Shaping a minibinder against a DUF2336 protein

The surface this binder covers, on a DUF2336 domain-containing protein from Lachnospiraceae, consists of a short exposed strand, the loops at its ends and several neighbouring helices. The binder, 64 residues long, lays its second strand alongside the target strand, sharing backbone hydrogen bonds with it. Its first strand lies against the target helices, and its third helix covers side chains of the target strand.

Target sequence, possibly one domain of the protein: MFEKFGEFHSAEELNRAAAGLREEGDEASVFALAQENGLDREDAEDYLAGETEELATPALAAAGRITVWNREMNSQKTNPMERIAGQVILGMLQTMITDPDLAGAVMQNSSGPRAIYRAIREEARKHASGSGQNRMAVACGTDRQLKEIIRTYFLQPKKLRAKLAALYTVDGEGER

Starting binder: NFKYFFIPKEFYDKLSEEEIREELEDFLKDKFKDDKELLDEAVDKAFRLIKKYLSKNSFVFIVI

Predicted structure:
Amino acid sequence: MFEKFGEFHSAEELNRAAAGLREEGDEASVFALAQENGLDREDAEDYLAGETEELATPALAAAGRITVWNREMNSQKTNPMERIAGQVILGMLQTMITDPDLAGAVMQNSSGPRAIYRAIREEARKHASGSGQNRMAVACGTDRQLKEIIRTYFLQPKKLRAKLAALYTVDGEGER
Amino acid sequence: NFKYFFIPKEFYDKLSEEEIREELEDFLKDKFKDDKELLDEAVDKAFRLIKKYLSKNSFVFIVI
């Protein structure tokens, strides 16, 4: 992903690239830039027609990044469990990027949903116990807890371990 | 080393018990392929854990 124009880390950087292409009269590249950044064709059309001052607001740029991450998470290269988790994580993130601090943090992050999934996976693994072939561990939580983990990953990464530790975990030894 | 099964409640609610057990069997078959009895026991255990914890939660993550 980001093969043609590189990765931008803010809506401002993306908009600066779009403005340069428009000034050169290179409308085809503005459409390609929008597509690479998960923006609709209509967003690029509105921008080129002068109906918007910039290609993307911070919230729209973050929504575009979520679209790009969705494409990547749904690729054949993605483990099926990561794909399912990515759909949940990105669906929740989409509802939260009206917060401009979160929208900005989304654009600054290269790893997003995979890193969140793998952090939860690692927390679940810490509680694996037992012996032989019947060892199991469980991690579980509510939608509110998962939203808090996602939010903490982007906005307060130093506190992520504490949020993960709040997930309910058990090993399988207590089961009949 | 470890195998990981993630199931959100929305996905669980759309499937029958039989369909979920088939997913668990596929998830566990490589680990228990030489012992059908152990595979069946592991599937039963995993299903009971999923059902138990999705009653009060929105997702479950199984590690084995």
């Amino acid at each position: 992903m980001f093969e043609k124009f590189g990765e931008f880390h803010s809506a401002e950087e993306l908009n600066r690239a779009a403005a340069g292409l428009r000034e050169e009269g290179d409308e085809a590249s503005v459409f390609a830039l929008a597509q690479e950044n998960g923006l609709d064709r209509e967003d690029a059309e509105d921008y080129l027609a002068g109906e918007t001052e910039e290609l993307a607001t911070p919230a729209l740029a973050a929504a575009g990044r979520i679209t790009v991450w969705n494409r990547e998470m749904n690729s054949q290269k993605t483990n099926p469990m990561e794909r399912i988790a990515g759909q949940v994580i990105l669906g929740m993130l989409q509802t939260m990027i009206t917060d401009p601090d979160l929208a900005g943090a989304v654009m600054q992050n290269s790893s997003g949903p995979r890193a969140i999934y793998r952090a939860i996976r690692e927390e679940a693994r810490k509680h694996a116990s037992g012996s032989g072939q019947n060892r199991m561990a469980v991690a579980c939580g509510t939608d509110r807890q998962l939203k808090e983990i996602i939010r903490t990953y982007f906005l307060q990464p130093k506190k992520l371990r504490a949020k993960l530790a709040a997930l309910y975990t058990v090993d399988g030894e207590g089961e009949r | 080393n470890f195998k990981y099964f993630f199931i959100p409640k929305e996905f669980y609610d759309k499937l029958s018990e039989e369909e979920i057990r088939e997913e668990l069997e596929d998830f566990l078959k490589d680990k228990f392929k030489d012992d059908k009895e152990l595979l069946d026991e592991a599937v039963d255990k995993a299903f009971r854990l999923i059902k138990k914890y999705l009653s009060k939660n929105s997702f479950v993550f199984i590690v084995i």

All structures and outcomes here are computed, so experiments could tell a different story. Each design is made from the running best and compared with it. Residues numbered up to 64 are the binder's, and all higher numbers are the target's.

What happens with arginine in place of Phe32 and aspartate in place of Lys52? Prediction: the design binds worse. Phe32, on the second helix, only grazes target Asn134, and arginine finds no lasting partner. Aspartate gives up the salt bridge from Lys52 to target Glu175, as expected when like charges meet. Binder Lys45 and Ala46 also leave target Met136. The starting design remains the running best.

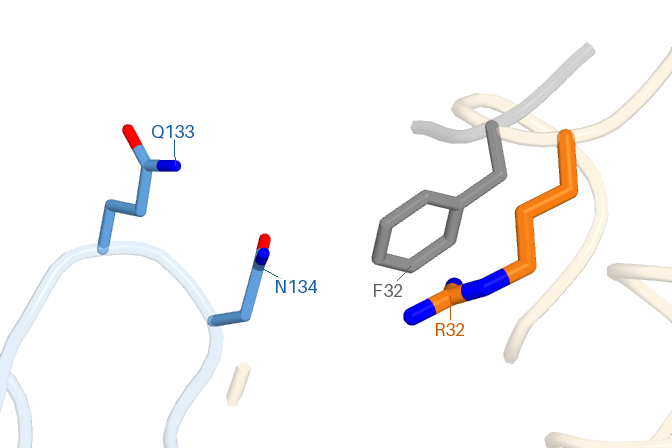
Arginine in place of Phe32 near target Gln133 and Asn134, with the old side chain gray, the new one orange and target residues blue. Only one of the repeated predictions is pictured each time, with dashes for its possible hydrogen bonds; the text goes by what most predictions agree on, which may be fewer bonds.

How does the binder fare with valine in place of Phe32 and tyrosine in place of Phe59? Prediction: it comes out far behind. Valine loses the faint contact with target Asn134. On the second strand, tyrosine keeps Phe59's contacts with target Cys140, Gly141 and Leu146. The contacts do not explain so large a drop, though a hydroxyl may be costly in these nonpolar surroundings.

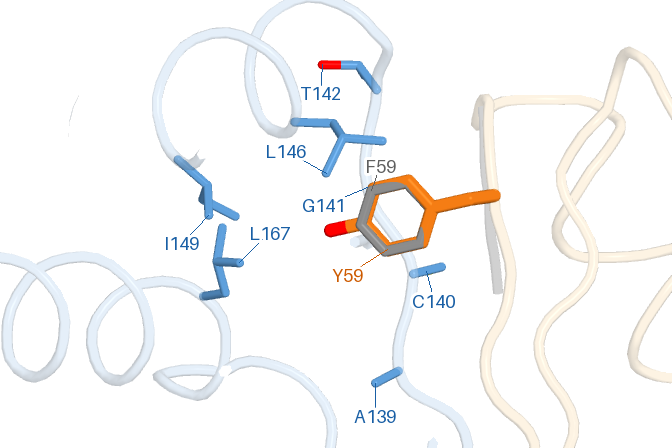
Tyrosine in place of Phe59, with target Cys140, Gly141, Leu146 and Leu167.

What about valine in place of Tyr4 and methionine in place of Phe59? Prediction: the modelled interface deteriorates sharply. On the first strand, Tyr4 lies against target Arg121 and Arg125, whereas valine touches Tyr117 and Arg121. Methionine keeps the backbone hydrogen bond to target Gly141 and still meets Leu146, but no longer covers Cys140. Binder Phe61 also loses target Tyr117 and Arg121. Removing two aromatic rings may leave this face poorly filled.

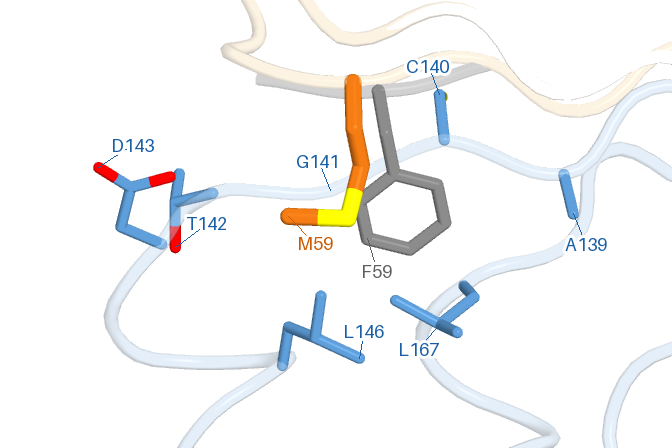
Methionine in place of Phe59, with target Cys140, Gly141 and Leu146.

What follows from glutamate in place of Arg48 and serine in place of Val60? Prediction: the pair is expected to hurt greatly, and the binder cannot be placed reliably. Arg48 has no regular target partner, and Val60 only brushes target Val138, Ala139 and Cys140. Valine favors strands more than serine does, so the binder's own structure may suffer, but that is conjecture.

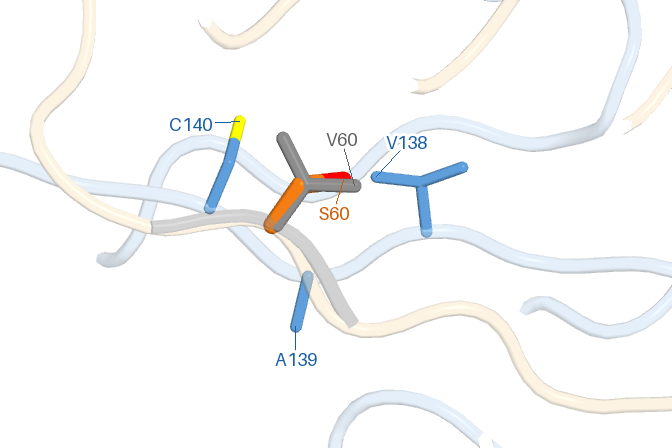
Serine in place of Val60, with target Val138, Ala139 and Cys140.

How do lysine in place of Leu38 and methionine in place of Phe59 compare? Prediction: binding is much worse. Neither residue at position 38, on the third helix, holds on to the target. Methionine here touches target Cys140, Leu146 and Leu167, and keeps the backbone bond to Gly141 without lying against it. Both designs with Met59 fare poorly, suggesting that a flexible chain substitutes badly for a ring, though each carries another change.

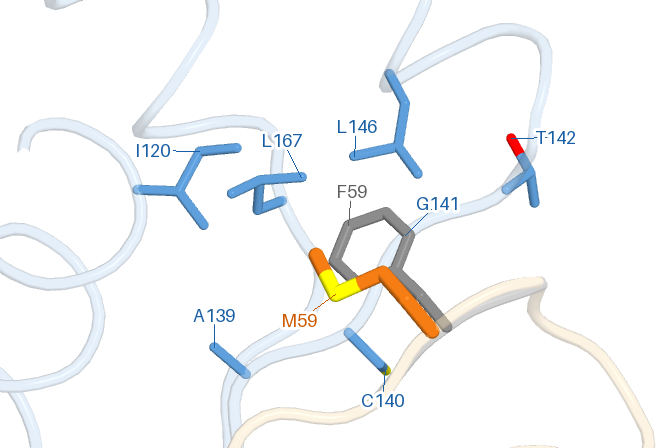
Methionine in place of Phe59, with target Cys140, Gly141, Leu146 and Leu167.

What is the effect of lysine in place of Tyr53 and methionine in place of Phe61? Prediction: the design comes out behind. Tyr53, on the third helix, spans target Val138, Cys140, Tyr168 and Val170, of which lysine keeps only Cys140. Phe61, on the second strand, meets target Tyr117, Ile120, Arg121 and Ala139. Methionine retains just Arg121 and the backbone bond to Ala139. Lost nonpolar contact at either site could be responsible.

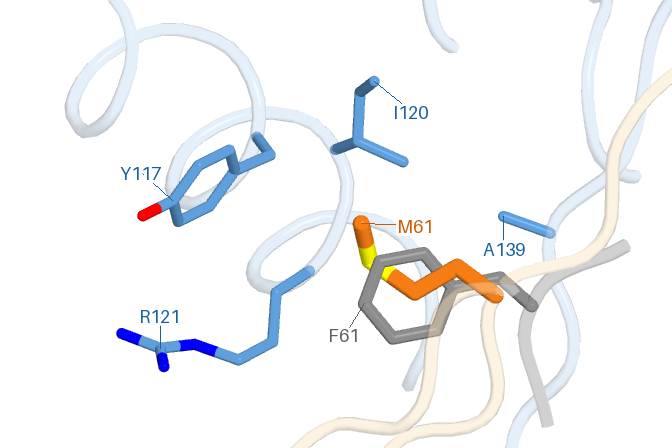
Methionine in place of Phe61, with target Tyr117, Ile120, Arg121 and Ala139.

Where do tryptophan in place of Phe2 and threonine in place of Phe59 lead? Prediction: the design falls far behind, with no trustworthy binding position. Beforehand, Phe2 rests in its loop against target Arg125 and Ala128, and Phe59 reaches Leu146. Small, polar threonine seems a poor stand-in for that ring, but the new contacts cannot be judged. The running best is still the starting design.

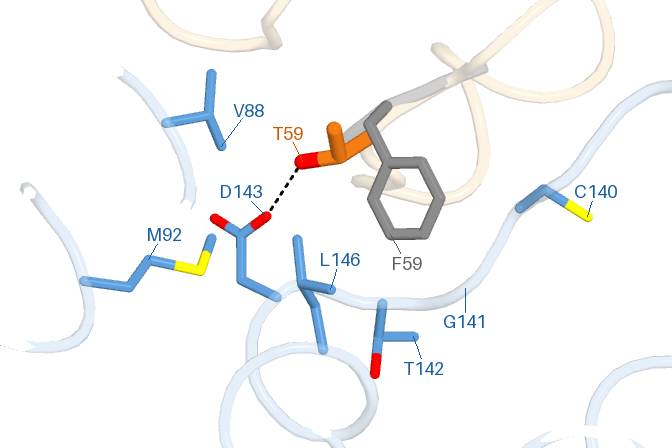
Threonine in place of Phe59, with target Cys140, Gly141, Thr142 and Leu146.

What happens with methionine in place of Ala42 and leucine in place of Phe61? Prediction: the modelled interface improves. From the third helix, alanine hardly reaches target Asn134 and Met136, while the longer methionine settles against both. Leucine keeps target Ile120, Arg121 and Ala139, backbone bond included, and gives up Tyr117, which binder Phe6 now touches. Binder Ser58 gains a hydrogen bond to the target's Gly141 backbone. Longer reach at 42, a neater fit at 61 or both may account for the gain. This design becomes the running best.

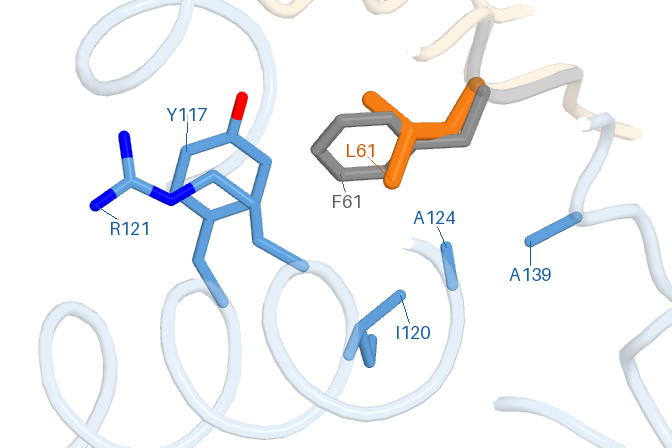
Leucine in place of Phe61, with target Tyr117, Ile120, Arg121 and Ala139.

How does the binder respond to leucine in place of Phe59 and alanine in place of Val63? Prediction: it binds far worse. Leucine still touches target Cys140 and Leu146 but no longer rests on Gly141 or Leu167. Further along the strand, alanine keeps target Ala124 and loses Arg125 and Ala128. Both positions retain their backbone bonds, which suggests that strand pairing needs the support of side-chain bulk.

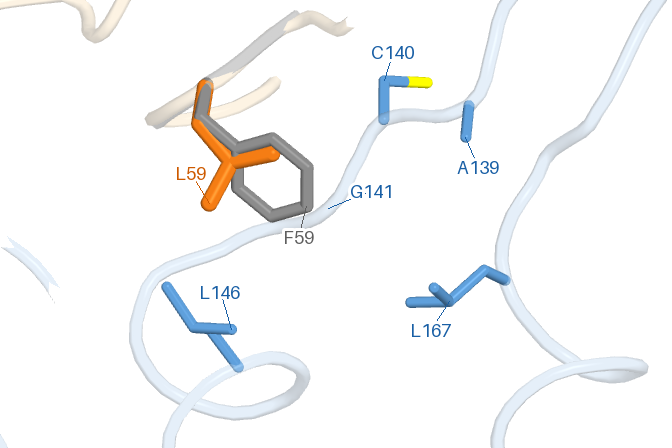
Leucine in place of Phe59, with target Cys140, Gly141, Leu146 and Leu167.

What about methionine in place of Phe11 and tryptophan in place of Phe59? Prediction: this design comes out ahead. On the first helix, methionine touches target Ile84 just as phenylalanine does. Tryptophan keeps Phe59's partners, extends to target Ile120 and Ala139, and adds hydrogen bonding to the backbone of Gly141 and Thr142. A broader ring with an NH donor is the likelier source of the gain, though neither change is tested alone. Both pass into the new running best.

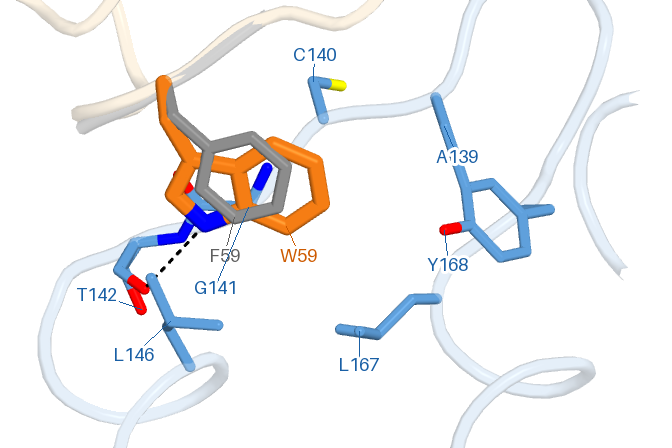
Tryptophan in place of Phe59, with target Ala139, Cys140, Gly141, Thr142, Leu146 and Leu167.

What do isoleucine in place of Val43 and lysine in place of Tyr53 do? Prediction: together they are expected to hurt. Position 43, on the third helix, stays clear of the target. Lysine touches target Val138 and Cys140, as tyrosine does, while binder Ser58 loses its added bond to Gly141. Both designs with Lys53 fall behind, so a charged chain may cover this nonpolar patch less well.

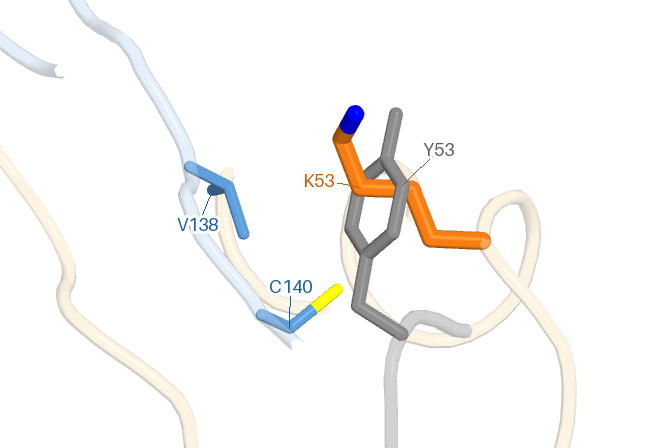
Lysine in place of Tyr53 beside target Val138 and Cys140, with the old binder laid onto the new pose.

What comes of valine in place of Lys56 and lysine in place of Ile62? Prediction: the modelled interface deteriorates badly. Either residue at 56 only skims target Thr142. On the second strand, Lys62 keeps isoleucine's contact with target Val138, adds Met136 and forms a salt bridge with Asp171. However, binder Leu49 leaves Val138, and Ser58 loses hydrogen bonds to target Gly141 and the Asp143 side chain. The salt bridge apparently cannot offset the disturbance.

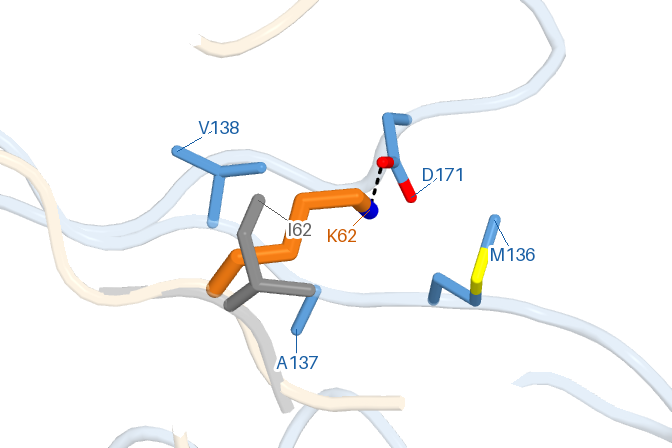
Lysine in place of Ile62, with target Met136, Val138 and Asp171.

How do histidine in place of Lys45 and methionine in place of Leu49 fare? Prediction: binding is about the same. Both third-helix positions keep their partners, target Met136 for 45 and both Met136 and Val138 for 49, although binder Met42 slips off Met136. These sites seem to accept varied side chains. The running best stands.

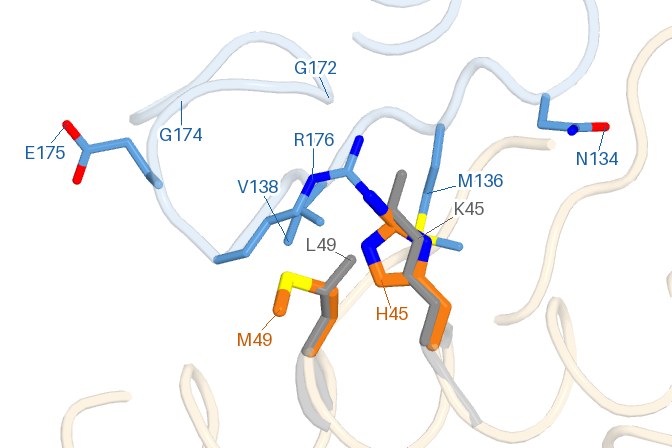
Methionine in place of Leu49 and histidine in place of Lys45, with target Met136 and Val138.

And arginine in place of Lys45 with lysine in place of Leu49? Prediction: the design comes out roughly level. Arginine stays on target Met136 and adds a hydrogen bond to the Asn134 backbone. Lysine keeps target Met136 and Val138 and forms a salt bridge with Asp171, while binder Met42 again loses Met136. The polar gains may do little more than replace bonds to water. Neither change is kept.

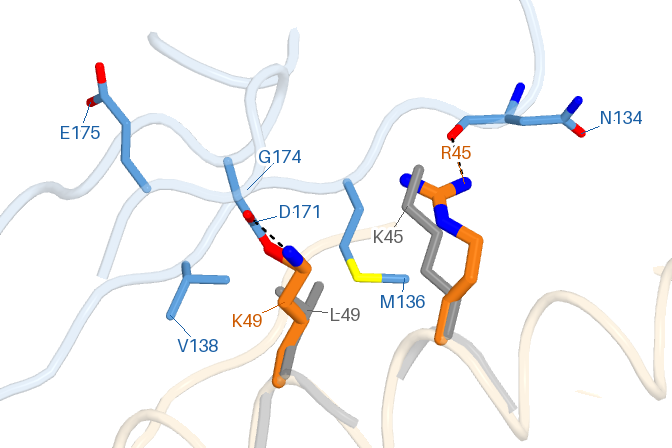
Lysine in place of Leu49 and arginine in place of Lys45, with target Asn134, Met136, Val138 and Asp171.

What happens with tryptophan in place of Tyr53 and valine in place of Ile64? Prediction: the modelled interface neither improves nor deteriorates appreciably. Tryptophan keeps target Cys140 and trades Val138 for Tyr168. At the end of the second strand, valine touches target Met136 as isoleucine does. Similar chemistry probably gives similar cover, and the running best is unchanged.

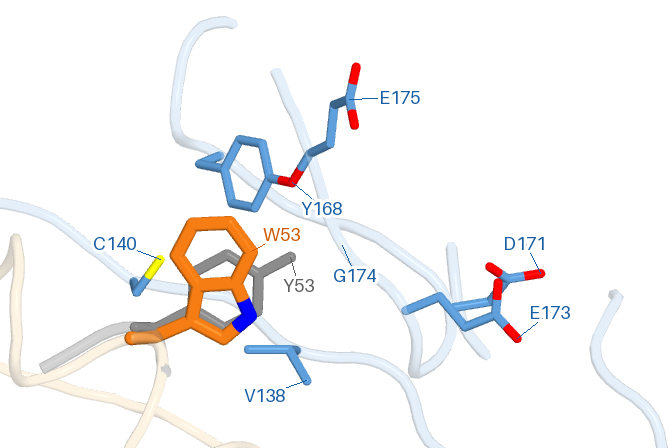
Tryptophan in place of Tyr53, with target Val138, Cys140 and Tyr168.

What results from phenylalanine in place of both Tyr4 and Leu61? Prediction: the binder is expected to bind much worse. Phe4 keeps target Arg121 but loses Arg125. Phe61 adds target Tyr117 to leucine's contacts, while binder Phe6 loses Tyr117 and Trp59 loses target Ile120. The ring at 61 may crowd its neighbours, or the missing hydroxyl at 4 may matter.

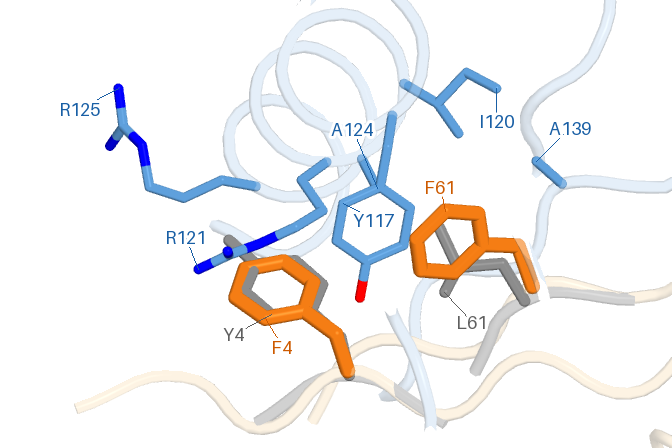
Phenylalanine in place of Leu61 and Tyr4, with target Tyr117, Ile120, Arg121 and Arg125.

How about phenylalanine in place of Tyr53 and arginine in place of Ile64? Prediction: the pair is expected to hurt considerably. Phenylalanine keeps target Val138 and Cys140, but arginine abandons Met136 and finds no stable alternative. Binder Phe2, Leu49 and Ser58 also lose contacts. Arginine looks the likelier cause, although the loss of tyrosine's hydroxyl cannot be excluded.

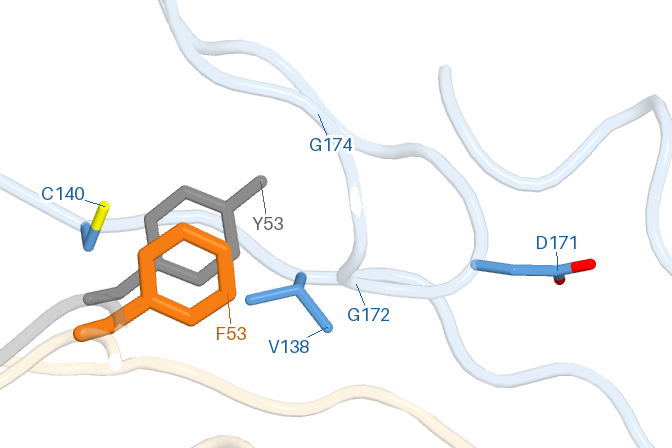
Phenylalanine in place of Tyr53, with target Val138 and Cys140.

What do phenylalanine in place of Ala46 and threonine in place of Ile64 bring? Prediction: binding is little changed. Phenylalanine touches target Met136 from the third helix, as alanine does. Threonine exchanges Met136 for a hydrogen bond to the target's Arg135 backbone. Binder Asn1 and Phe32 gain target Arg135 and Gln133 respectively, while Met42 and Lys45 leave Met136. Gains and losses appear to cancel, and the changes are dropped.

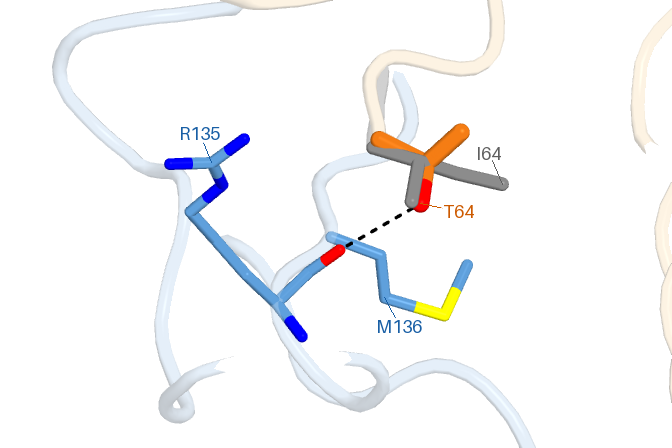
Threonine in place of Ile64, with target Arg135 and Met136.

The best design overall carries methionine in place of both Phe11 and Ala42, tryptophan in place of Phe59 and leucine in place of Phe61. It is predicted to bind far better than the starting design, and its interface is modelled with confidence.

Final binder: NFKYFFIPKEMYDKLSEEEIREELEDFLKDKFKDDKELLDEMVDKAFRLIKKYLSKNSWVLIVI

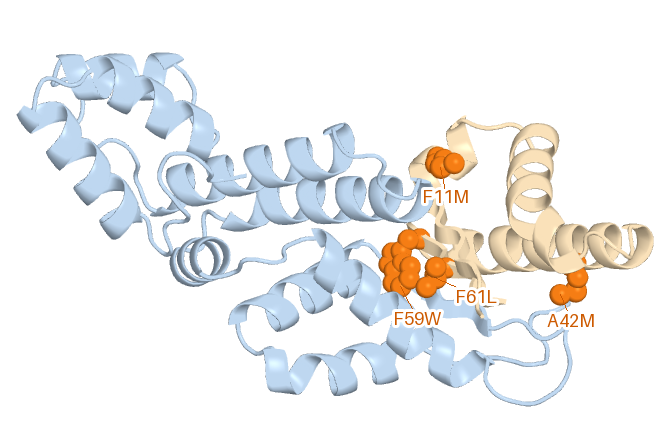
The whole final complex, with the target pale blue, the binder pale orange and side chains that differ from the start as orange spheres.

The predictions favor a binder strand paired with target Ala137, Ala139 and Gly141 and backed by well-fitted nonpolar side chains, though paired changes leave each position's share uncertain. They favor tryptophan at binder position 59, reaching target Ile120, Leu146 and Leu167 and hydrogen bonding to the backbone. Leucine at 61, isoleucine at 62 and valine at 63 continue that strand, with Ser58 bonding to target Asp143. Around it, they favor Tyr4 against target Arg121 and Arg125, methionine at 42 against Asn134 and Met136, and tyrosine or tryptophan at 53 over Cys140. Positions 45, 46 and 49 appear more forgiving.

The predictions argue against smaller side chains or tyrosine at 59, against shrinking Val63 and against positive charges at 53, 62 or 64. New salt bridges to target Asp171 bring no predicted gain in the designs that form them.